An arginine sits on a loop beside an expanse of β-sheet lined with valines, leucines and phenylalanines, offering a positive charge at the rim of a largely nonpolar site. The target is a cupin domain-containing protein from Alphaproteobacteria, and the binder is a helical minibinder of 89 residues. All structures and binding outcomes described here are computational predictions, and none has been measured.

Target sequence: MKDHAAHGPHHIPTNPDPSAFADWPAGMYEEMLAAHDNGCVGSLLVSETDRVRVWHLHIAPGERCGFHRHVNPYFWSSLTAGRGRNYASSGAVSEAVYTAGETRHYHYGPGDYMLHCIENVGDTTLSFVTVEFLDGTNPPLAIPDHMRLTPTP

Starting binder sequence: MSKAEKKAEEYFEKRPELAKDPIAGLFVKNIVLQLSFEEYLEEIKEAYKALAEYFKKMAEENPELKEFYEKLEELFRDAIKIVEELEKE

Predicted starting complex, target first:
């Protein structure tokens, strides 16, 4: 179980401490609450089978991937070098510098998840591939058809 | 160490040009980490196959990035070969 400590579960607080969100832009907390059921962990769902979901994520400089919830075991690999800012449902704000080929993987126990968004604060496009495994301990979230590279007939 | 780490070392020995390409080297190392999840080998092969086909299309549709996407297609197809070699043990 490598790399779990860096991205532990970030549940929406039952009784949130307002000071934990003091650094968030106005309106972002409400946006996060509205995204509780959003399982779109990328920009485009490239492929889905009974066992895996394969995503491509694309974020232009200055843009943000909206809040989404990870409930499945998964890994991502960065396709580009760049810099991002992550807002997690705990209120934590962090920045990361990505290198091309960098890969991380995560696992969640029953009822655990990570809800976050990522903003591109660099001057390159951020691009990732993400592979989710659908046989983990949590039921997968539904994905809207318009997110799919190949819409369901 | 692991069977997957030994297979990755053997792959690099056959493909010394990869040591000069940071993207390819990082992808092969990260594939080794993912192969430590033996229960997901078939799922990983499915994902890599889908990504290779996707990047083939991206190369065709994006002439300005053709070389970049063709390299990505090749890397994911090579990753599949590593998984298949591991399975032959």
């Amino acid at each position: 179980m490598k790399d779990h400590a860096a991205h532990g579960p970030h549940h929406i607080p039952t009784n949130p401490d307002p000071s934990a969100f003091a650094d968030w832009p106005a309106g972002m907390y409400e946006e996060m609450l509205a995204a509780h059921d959003n399982g779109c962990v990328g920009s485009l769902l490239v492929s889905e089978t009974d066992r895996v979901r394969v995503w491509h994520l694309h974020i232009a400089p200055g843009e943000r991937c909206g809040f989404h919830r990870h409930v499945n075991p998964y890994f991502w690999s960065s396709l580009t070098a760049g810099r991002g800012r992550n807002y997690a449902s705990s209120g934590a704000v962090s920045e990361a510098v990505y290198t091309a080929g960098e890969t991380r993987h995560y696992h969640y126990g029953p009822g655990d998840y990570m809800l976050h968004c990522i903003e591109n604060v660099g001057d390159t496009t951020l691009s990732f591939v993400t592979v989710e495994f659908l046989d983990g301990t949590n039921p997968p979230l539904a994905i809207p058809d318009h997110m799919r590279l190949t819409p369901t007939p | 160490m692991s069977k997957a780490e030994k297979k990755a070392e053997e792959y690099f020995e056959k493909r010394p040009e990869l040591a000069k390409d940071p993207i390819a080297g990082l992808f092969v190392k990260n594939i080794v980490l993912q192969l430590s999840f033996e229960e997901y080998l078939e799922e990983i092969k499915e994902a890599y196959k889908a990504l290779a086909e996707y990047f083939k299309k991206m190369a065709e549709e994006n002439p300005e990035l053709k070389e970049f996407y063709e390299k990505l297609e090749e890397l994911f197809r090579d990753a599949i070969k590593i998984v298949e070699e591991l399975e032959k043990e």

The arginine is the target's R51. In the starting model, the binder's helix 4 lies across the neighboring sheet, while its helix 3 runs past the target's G101 and T103. Every replacement below is in the binder, and each variant is built on, and compared with, the best design so far.

The first variant, E43L with E46H, ranks far lower than the start. No reliable bound structure emerges. The binder's E43 lay against the target's R51, V52 and F133, close to the like charge of D135, while E46 formed a salt bridge with R51. Leucine should relieve the repulsion, but a mostly neutral histidine is a poor substitute in an ion pair, and the arginine loses both acidic neighbors.

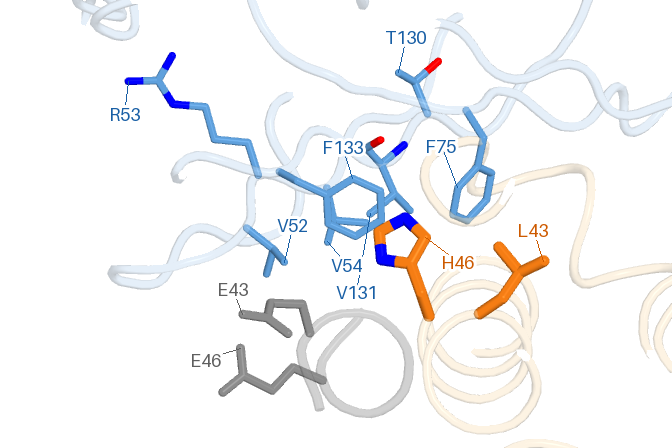
E43L and E46H are overlaid on the earlier pose near the target's V52, V131 and F133, with old side chains gray, new ones orange and target residues blue. Dashes in these pictures mark polar contacts in a single prediction; a bond that most other predictions lack is treated as absent in the text.

The combination I23M, Y54D, F55E and L72F is strongly disfavored by the calculation. Its position on the target becomes uncertain. The binder's Y54 covered the target's V46 and L149 and hydrogen-bonded to H56, and F55 rested on L79 and V129. Carboxylates would be costly to bury there, a plausible cause, although I23 and L72 also touched the target, at A100 and L79 respectively.

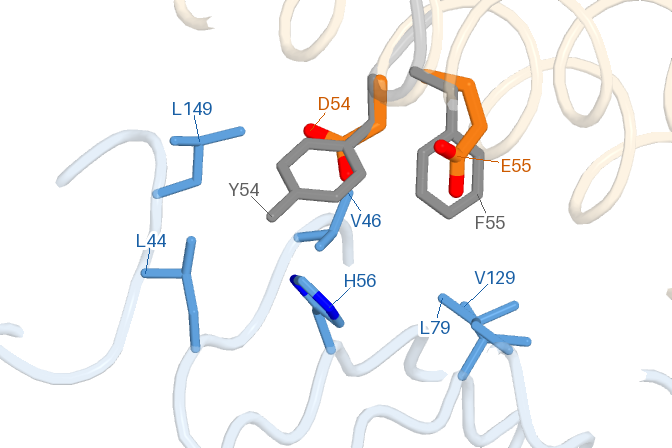
Y54D and F55E are overlaid on the earlier pose beside the target's V46, H56, L79, V129 and L149.

A variant carrying L26P, Q34F, E43S and M58L outperforms the start in silico. Serine 43 keeps contact with the target's F133 without placing a negative charge near D135. Where Q34 only grazed the target's T103, the new phenylalanine meets the ring of F75, and the binder's F76 now reaches V129. Proline 26 loosens the contact with the target's G101, and position 58 has no lasting contact before or after. Less repulsion and more nonpolar burial are likely contributors, though their shares cannot be separated. All four replacements are carried forward.

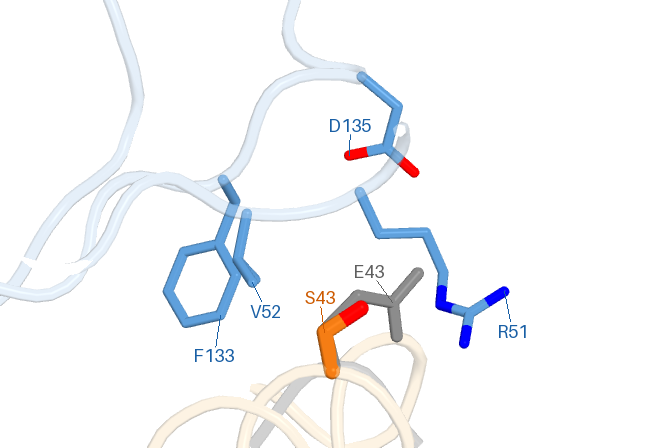
E43S is shown with the target's R51, V52, F133 and D135.

With F27Y and E46N, the design ranks much lower. The model cannot settle on a binding mode. The binder's F27 sat against the target's S77 and G101, where an added hydroxyl may find neither room nor a partner. E46 held both a hydrogen bond to the target's T49 and the salt bridge to R51, and asparagine is shorter and uncharged.

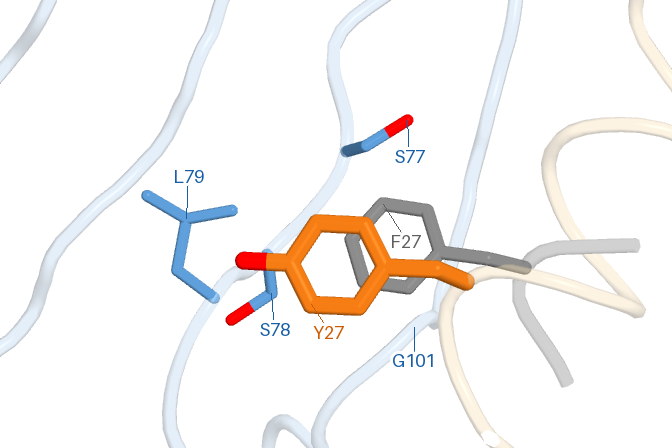
F27Y is overlaid on the earlier pose among the target's S77, S78, L79 and G101.

Together, N30T, L33S, F37L and A50T underperform badly in silico. Threonine 30 still touches the target's T103 but loses the asparagine's hydrogen bond to the G101 backbone. Serine 33 gives up T103 and H105, and leucine 37 merely brushes H105, where phenylalanine covered both it and F133. The binder's F76 also leaves V129. Threonine 50 gains contact with the target's V54, apparently too little to offset these losses.

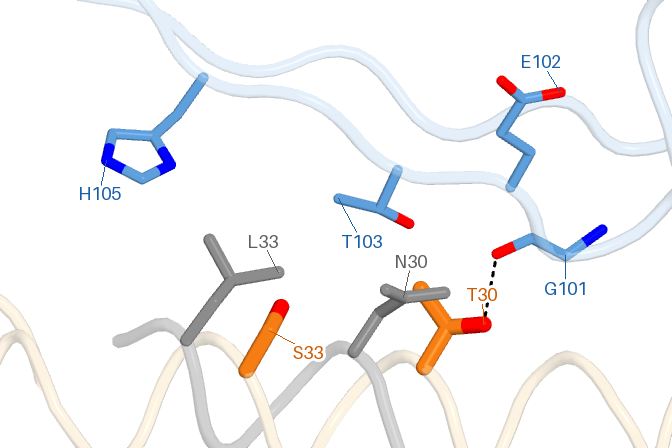
N30T and L33S are shown with the target's G101, T103 and H105.

The set F27Q, F37Q, Y40S and F55Q is heavily disfavored by the calculation. No dependable complex is predicted. Four aromatic rings become polar side chains, among them the binder's Y40, which lay on the target's F133 and hydrogen-bonded to D135. Rings shield broad patches from water with little loss of flexibility, so this variant probably strips away packing across the site.

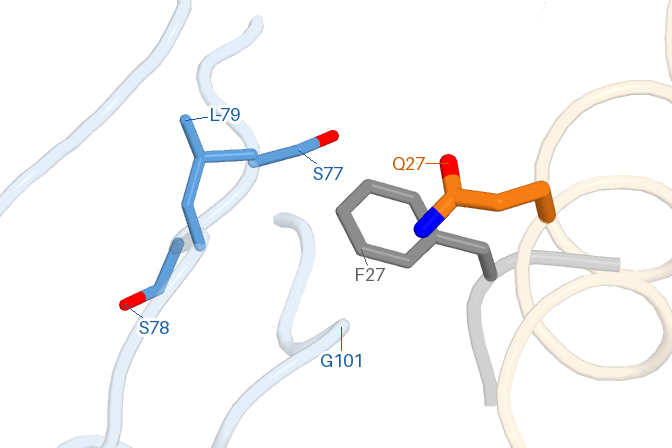
F27Q is overlaid on the earlier pose near the target's S77, L79 and G101.

Combining L33M, S36V, E46D and F76M gives a variant that ranks lower. Aspartate 46 preserves the salt bridge with the target's R51 but, one carbon shorter than glutamate, loses the hydrogen bond to T49. The new side chains at 33, 36 and 76 make no lasting contact, and the binder's F37 slips off the target's H105. The retained charge may help the complex keep its shape while the packing thins.

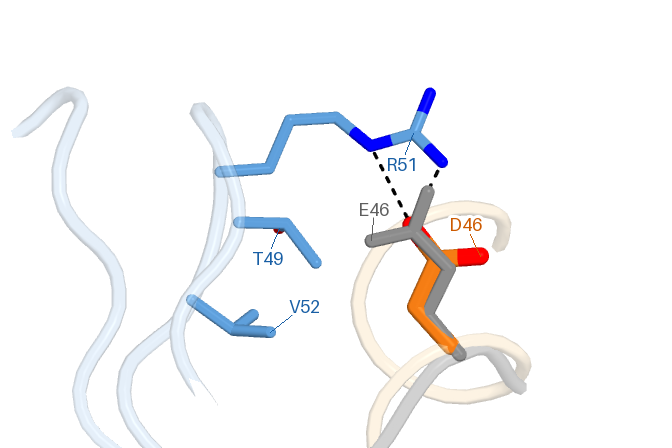
E46D is shown with the target's T49, R51 and V52.

The replacements P26Y, F27N, F37I and F55V underperform by a wide margin in silico. The binder's placement is left unresolved. Isoleucine and valine remain hydrophobic, but they are smaller than phenylalanine and may not reach the target's H105 and L79 as the rings did. Position 27 also loses its ring, next to a much bulkier residue at 26.

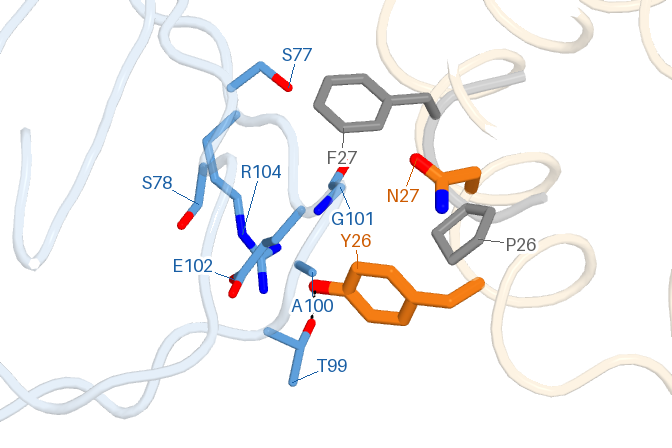
P26Y and F27N are shown with the target's S77, A100 and G101.

Pairing F37L with E46M is sharply disfavored by the calculation. No trustworthy arrangement of the chains results. Methionine has roughly the reach of glutamate but cannot pair with the charge of the target's R51. F37L appeared earlier in a variant that still had a defined complex, which casts suspicion on position 46 without clearing the leucine.

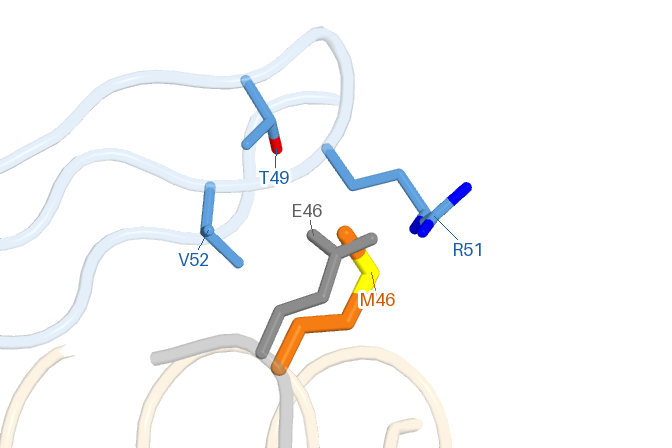
E46M is overlaid on the earlier pose beside the target's T49, R51 and V52.

A variant with F27L, F37N, S43W and L51V ranks far lower. It has no well-defined bound geometry. Tryptophan may crowd the space that serine occupied beside the target's F133. The other replacements shrink contacting side chains, including the binder's L51, which rested on the target's V54 and V129; valine is both shorter and less suited to a helix.

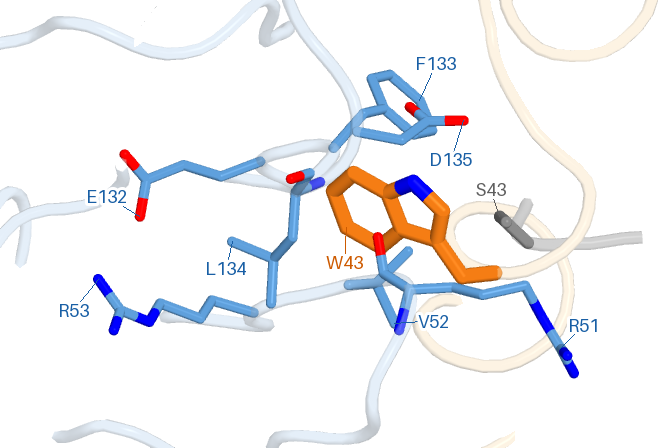
S43W is overlaid on the earlier pose near the target's R51, V52, F133 and D135.

F27L and S43K together underperform severely in silico. Again the model finds no convincing way to dock the binder. Lysine 43 might be attracted to the target's D135, but it also brings a long, positive side chain near R51. Leucine 27 keeps the nonpolar character of phenylalanine without its flat face. Either could be responsible.

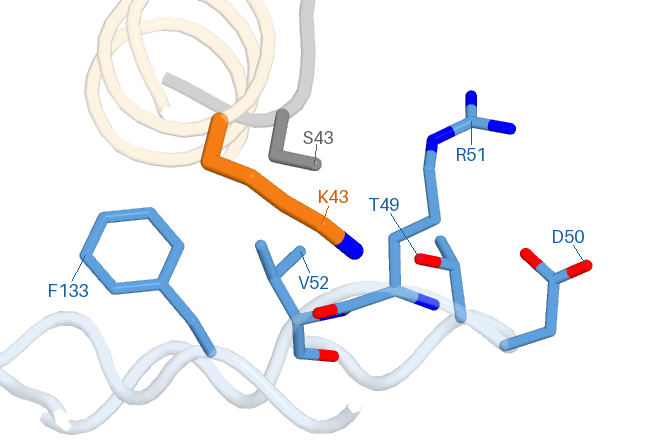
S43K is overlaid on the earlier pose with the target's R51, V52 and F133.

The calculation, given P22L and E46V, strongly disfavors the variant. The complex cannot be placed with confidence. The binder's P22 only skimmed the target's A100, whereas E46 engaged T49 and R51 through polar bonds that valine cannot make. That loss is the more evident explanation, although removing a proline could also alter its loop.

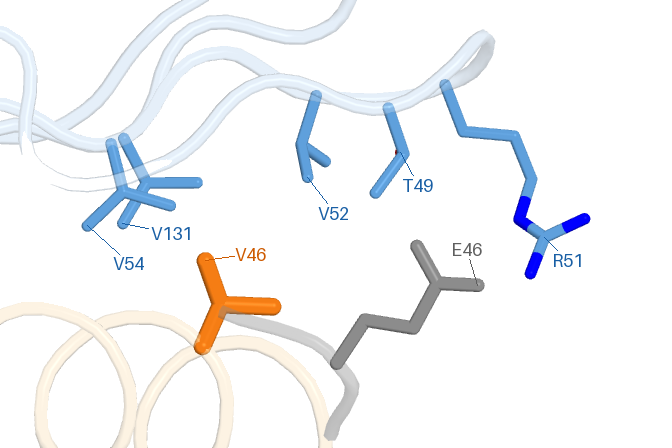
E46V is overlaid on the earlier pose near the target's T49, R51 and V52.

With F27L, S36H, Y40A and Y54N, the variant ranks much lower. Its binding mode is undetermined. The binder's Y54 spanned the target's L44, V46 and L149 while hydrogen-bonding to H56. Asparagine can form hydrogen bonds but lacks that reach and surface. Alanine 40 likewise cannot cover the target's F133 or bond to D135, and the ring at 27 is gone as well.

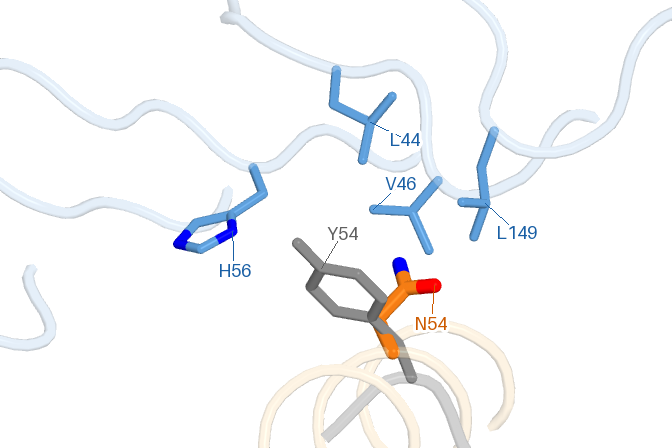
Y54N is overlaid on the earlier pose among the target's L44, V46, H56 and L149.

The pair E9L and L33K is favored by the calculation. Position 9 has no lasting contact with the target either way, and lysine 33 abandons the leucine's contacts with T103 and H105. Elsewhere, the binder's F27 gains the target's A100 and F34 gains T103, while F76 loses V129. Helix 3 may settle differently, but the contacts do not clearly explain the improvement. Both replacements are kept.

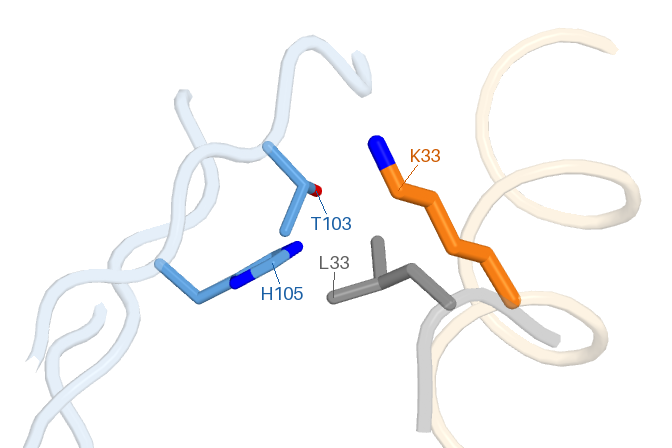
L33K is shown with the target's T103 and H105.

Introducing K33F and F37Y yields a variant that outperforms the best design so far in silico. Phenylalanine 33 lies against the target's H4 and H105, whose flat imidazoles suit an aromatic partner, while tyrosine 37 retains only a light touch on H105. The binder's N30 adds a hydrogen bond to the target's T103, A50 meets V54 and K57 meets L149, though F27 leaves A100. The new ring seems to take over the packing on H105, but its effect is not isolated. Both replacements go forward.

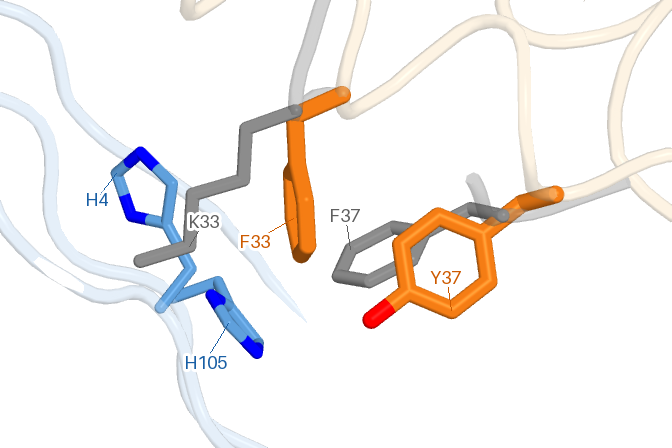
F37Y and K33F are shown with the target's H4 and H105.

L51M with F68L ranks far lower. No credible bound structure remains. The binder's L51 sat on the target's V54 and V129, and F68 on L79. Both replacements are conservative, yet methionine is more flexible than leucine and leucine smaller than phenylalanine, suggesting that shape matters here as well as hydrophobicity.

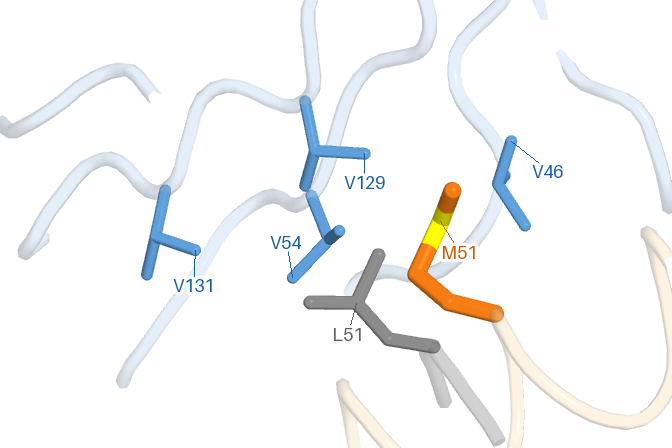
L51M is shown with the target's V46, V54, V129 and V131.

The variant bearing F27D and L58F is heavily disfavored by the calculation. Its docking is uncertain. The binder's F27 by this stage rests on the target's L79 and G101, where aspartate would put a charge against nonpolar surface. Position 58 made only glancing contact with the target's H56, and a larger ring there might add crowding.

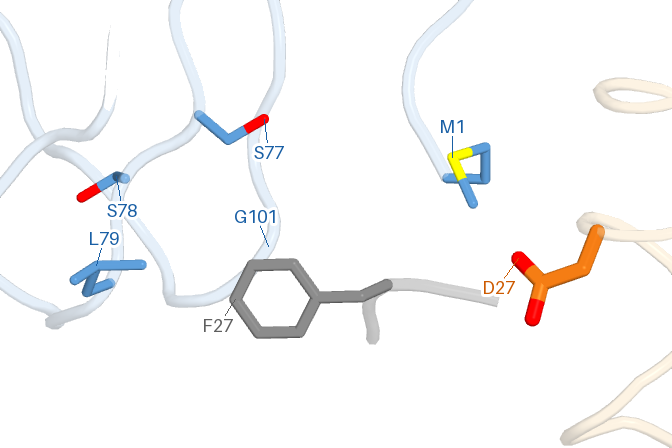
F27D is overlaid on the earlier pose near the target's S77, L79 and G101.

Combined, N30D, F33K, Y40M and S43Q underperform greatly in silico. The model gives no firm placement. The binder's N30 hydrogen-bonded to the target's G101 backbone and T103, and aspartate lacks its amide donor. The rings on the target's H4, H105 and F133 are removed, and position 43 grows beside R51. Since lysine 33 was tolerated earlier, it is unlikely to explain the whole loss.

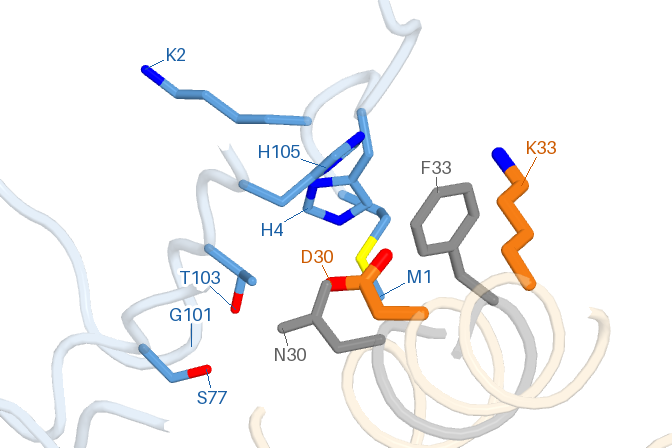
N30D and F33K are overlaid on the earlier pose with the target's H4, G101, T103 and H105.

The best design overall is the one produced by K33F and F37Y. It differs from the start by E9L, L26P, L33F, Q34F, F37Y, E43S and M58L, ranks far higher, and has a confidently predicted interface.

Final binder sequence: MSKAEKKALEYFEKRPELAKDPIAGPFVKNIVFFLSYEEYLESIKEAYKALAEYFKKLAEENPELKEFYEKLEELFRDAIKIVEELEKE

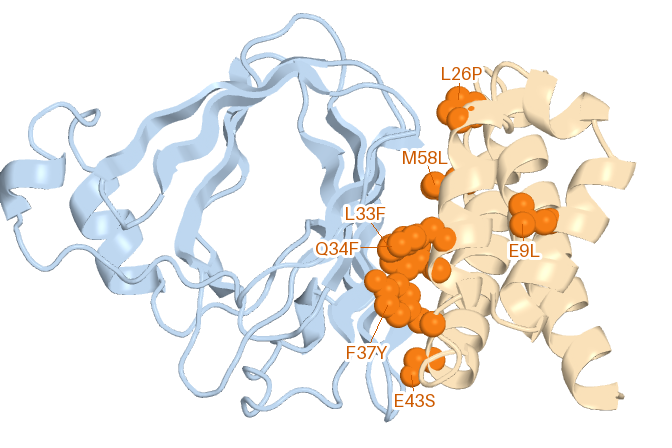
The whole final complex is shown with the target pale blue, the binder pale orange and side chains that differ from the start as orange spheres.

For this target, the predictions favor well-fitted nonpolar packing with a few polar anchors, though every variant changed several positions and individual roles remain inferences. On helix 4, they favor glutamate at 46 for the target's R51 and T49, a small neutral residue at 43 near F133, and tyrosine at 54 to cover L44, V46 and L149 and bond to H56. The binder's I44, A47, L51 and F55 supply the packing between the target's F133, V131, V54 and V129, with Y40 on F133 and F68 on L79 completing it.

On helix 3, they favor phenylalanine at 27 against the target's L79 and G101, asparagine at 30 for G101 and T103, and aromatic rings at 33 and 34 for H4, H105 and F75. The calculations argue against removing the charge at 46, placing a large side chain at 43, replacing F27 even conservatively, or exchanging the rings at 40, 54 and 55 for smaller or charged side chains.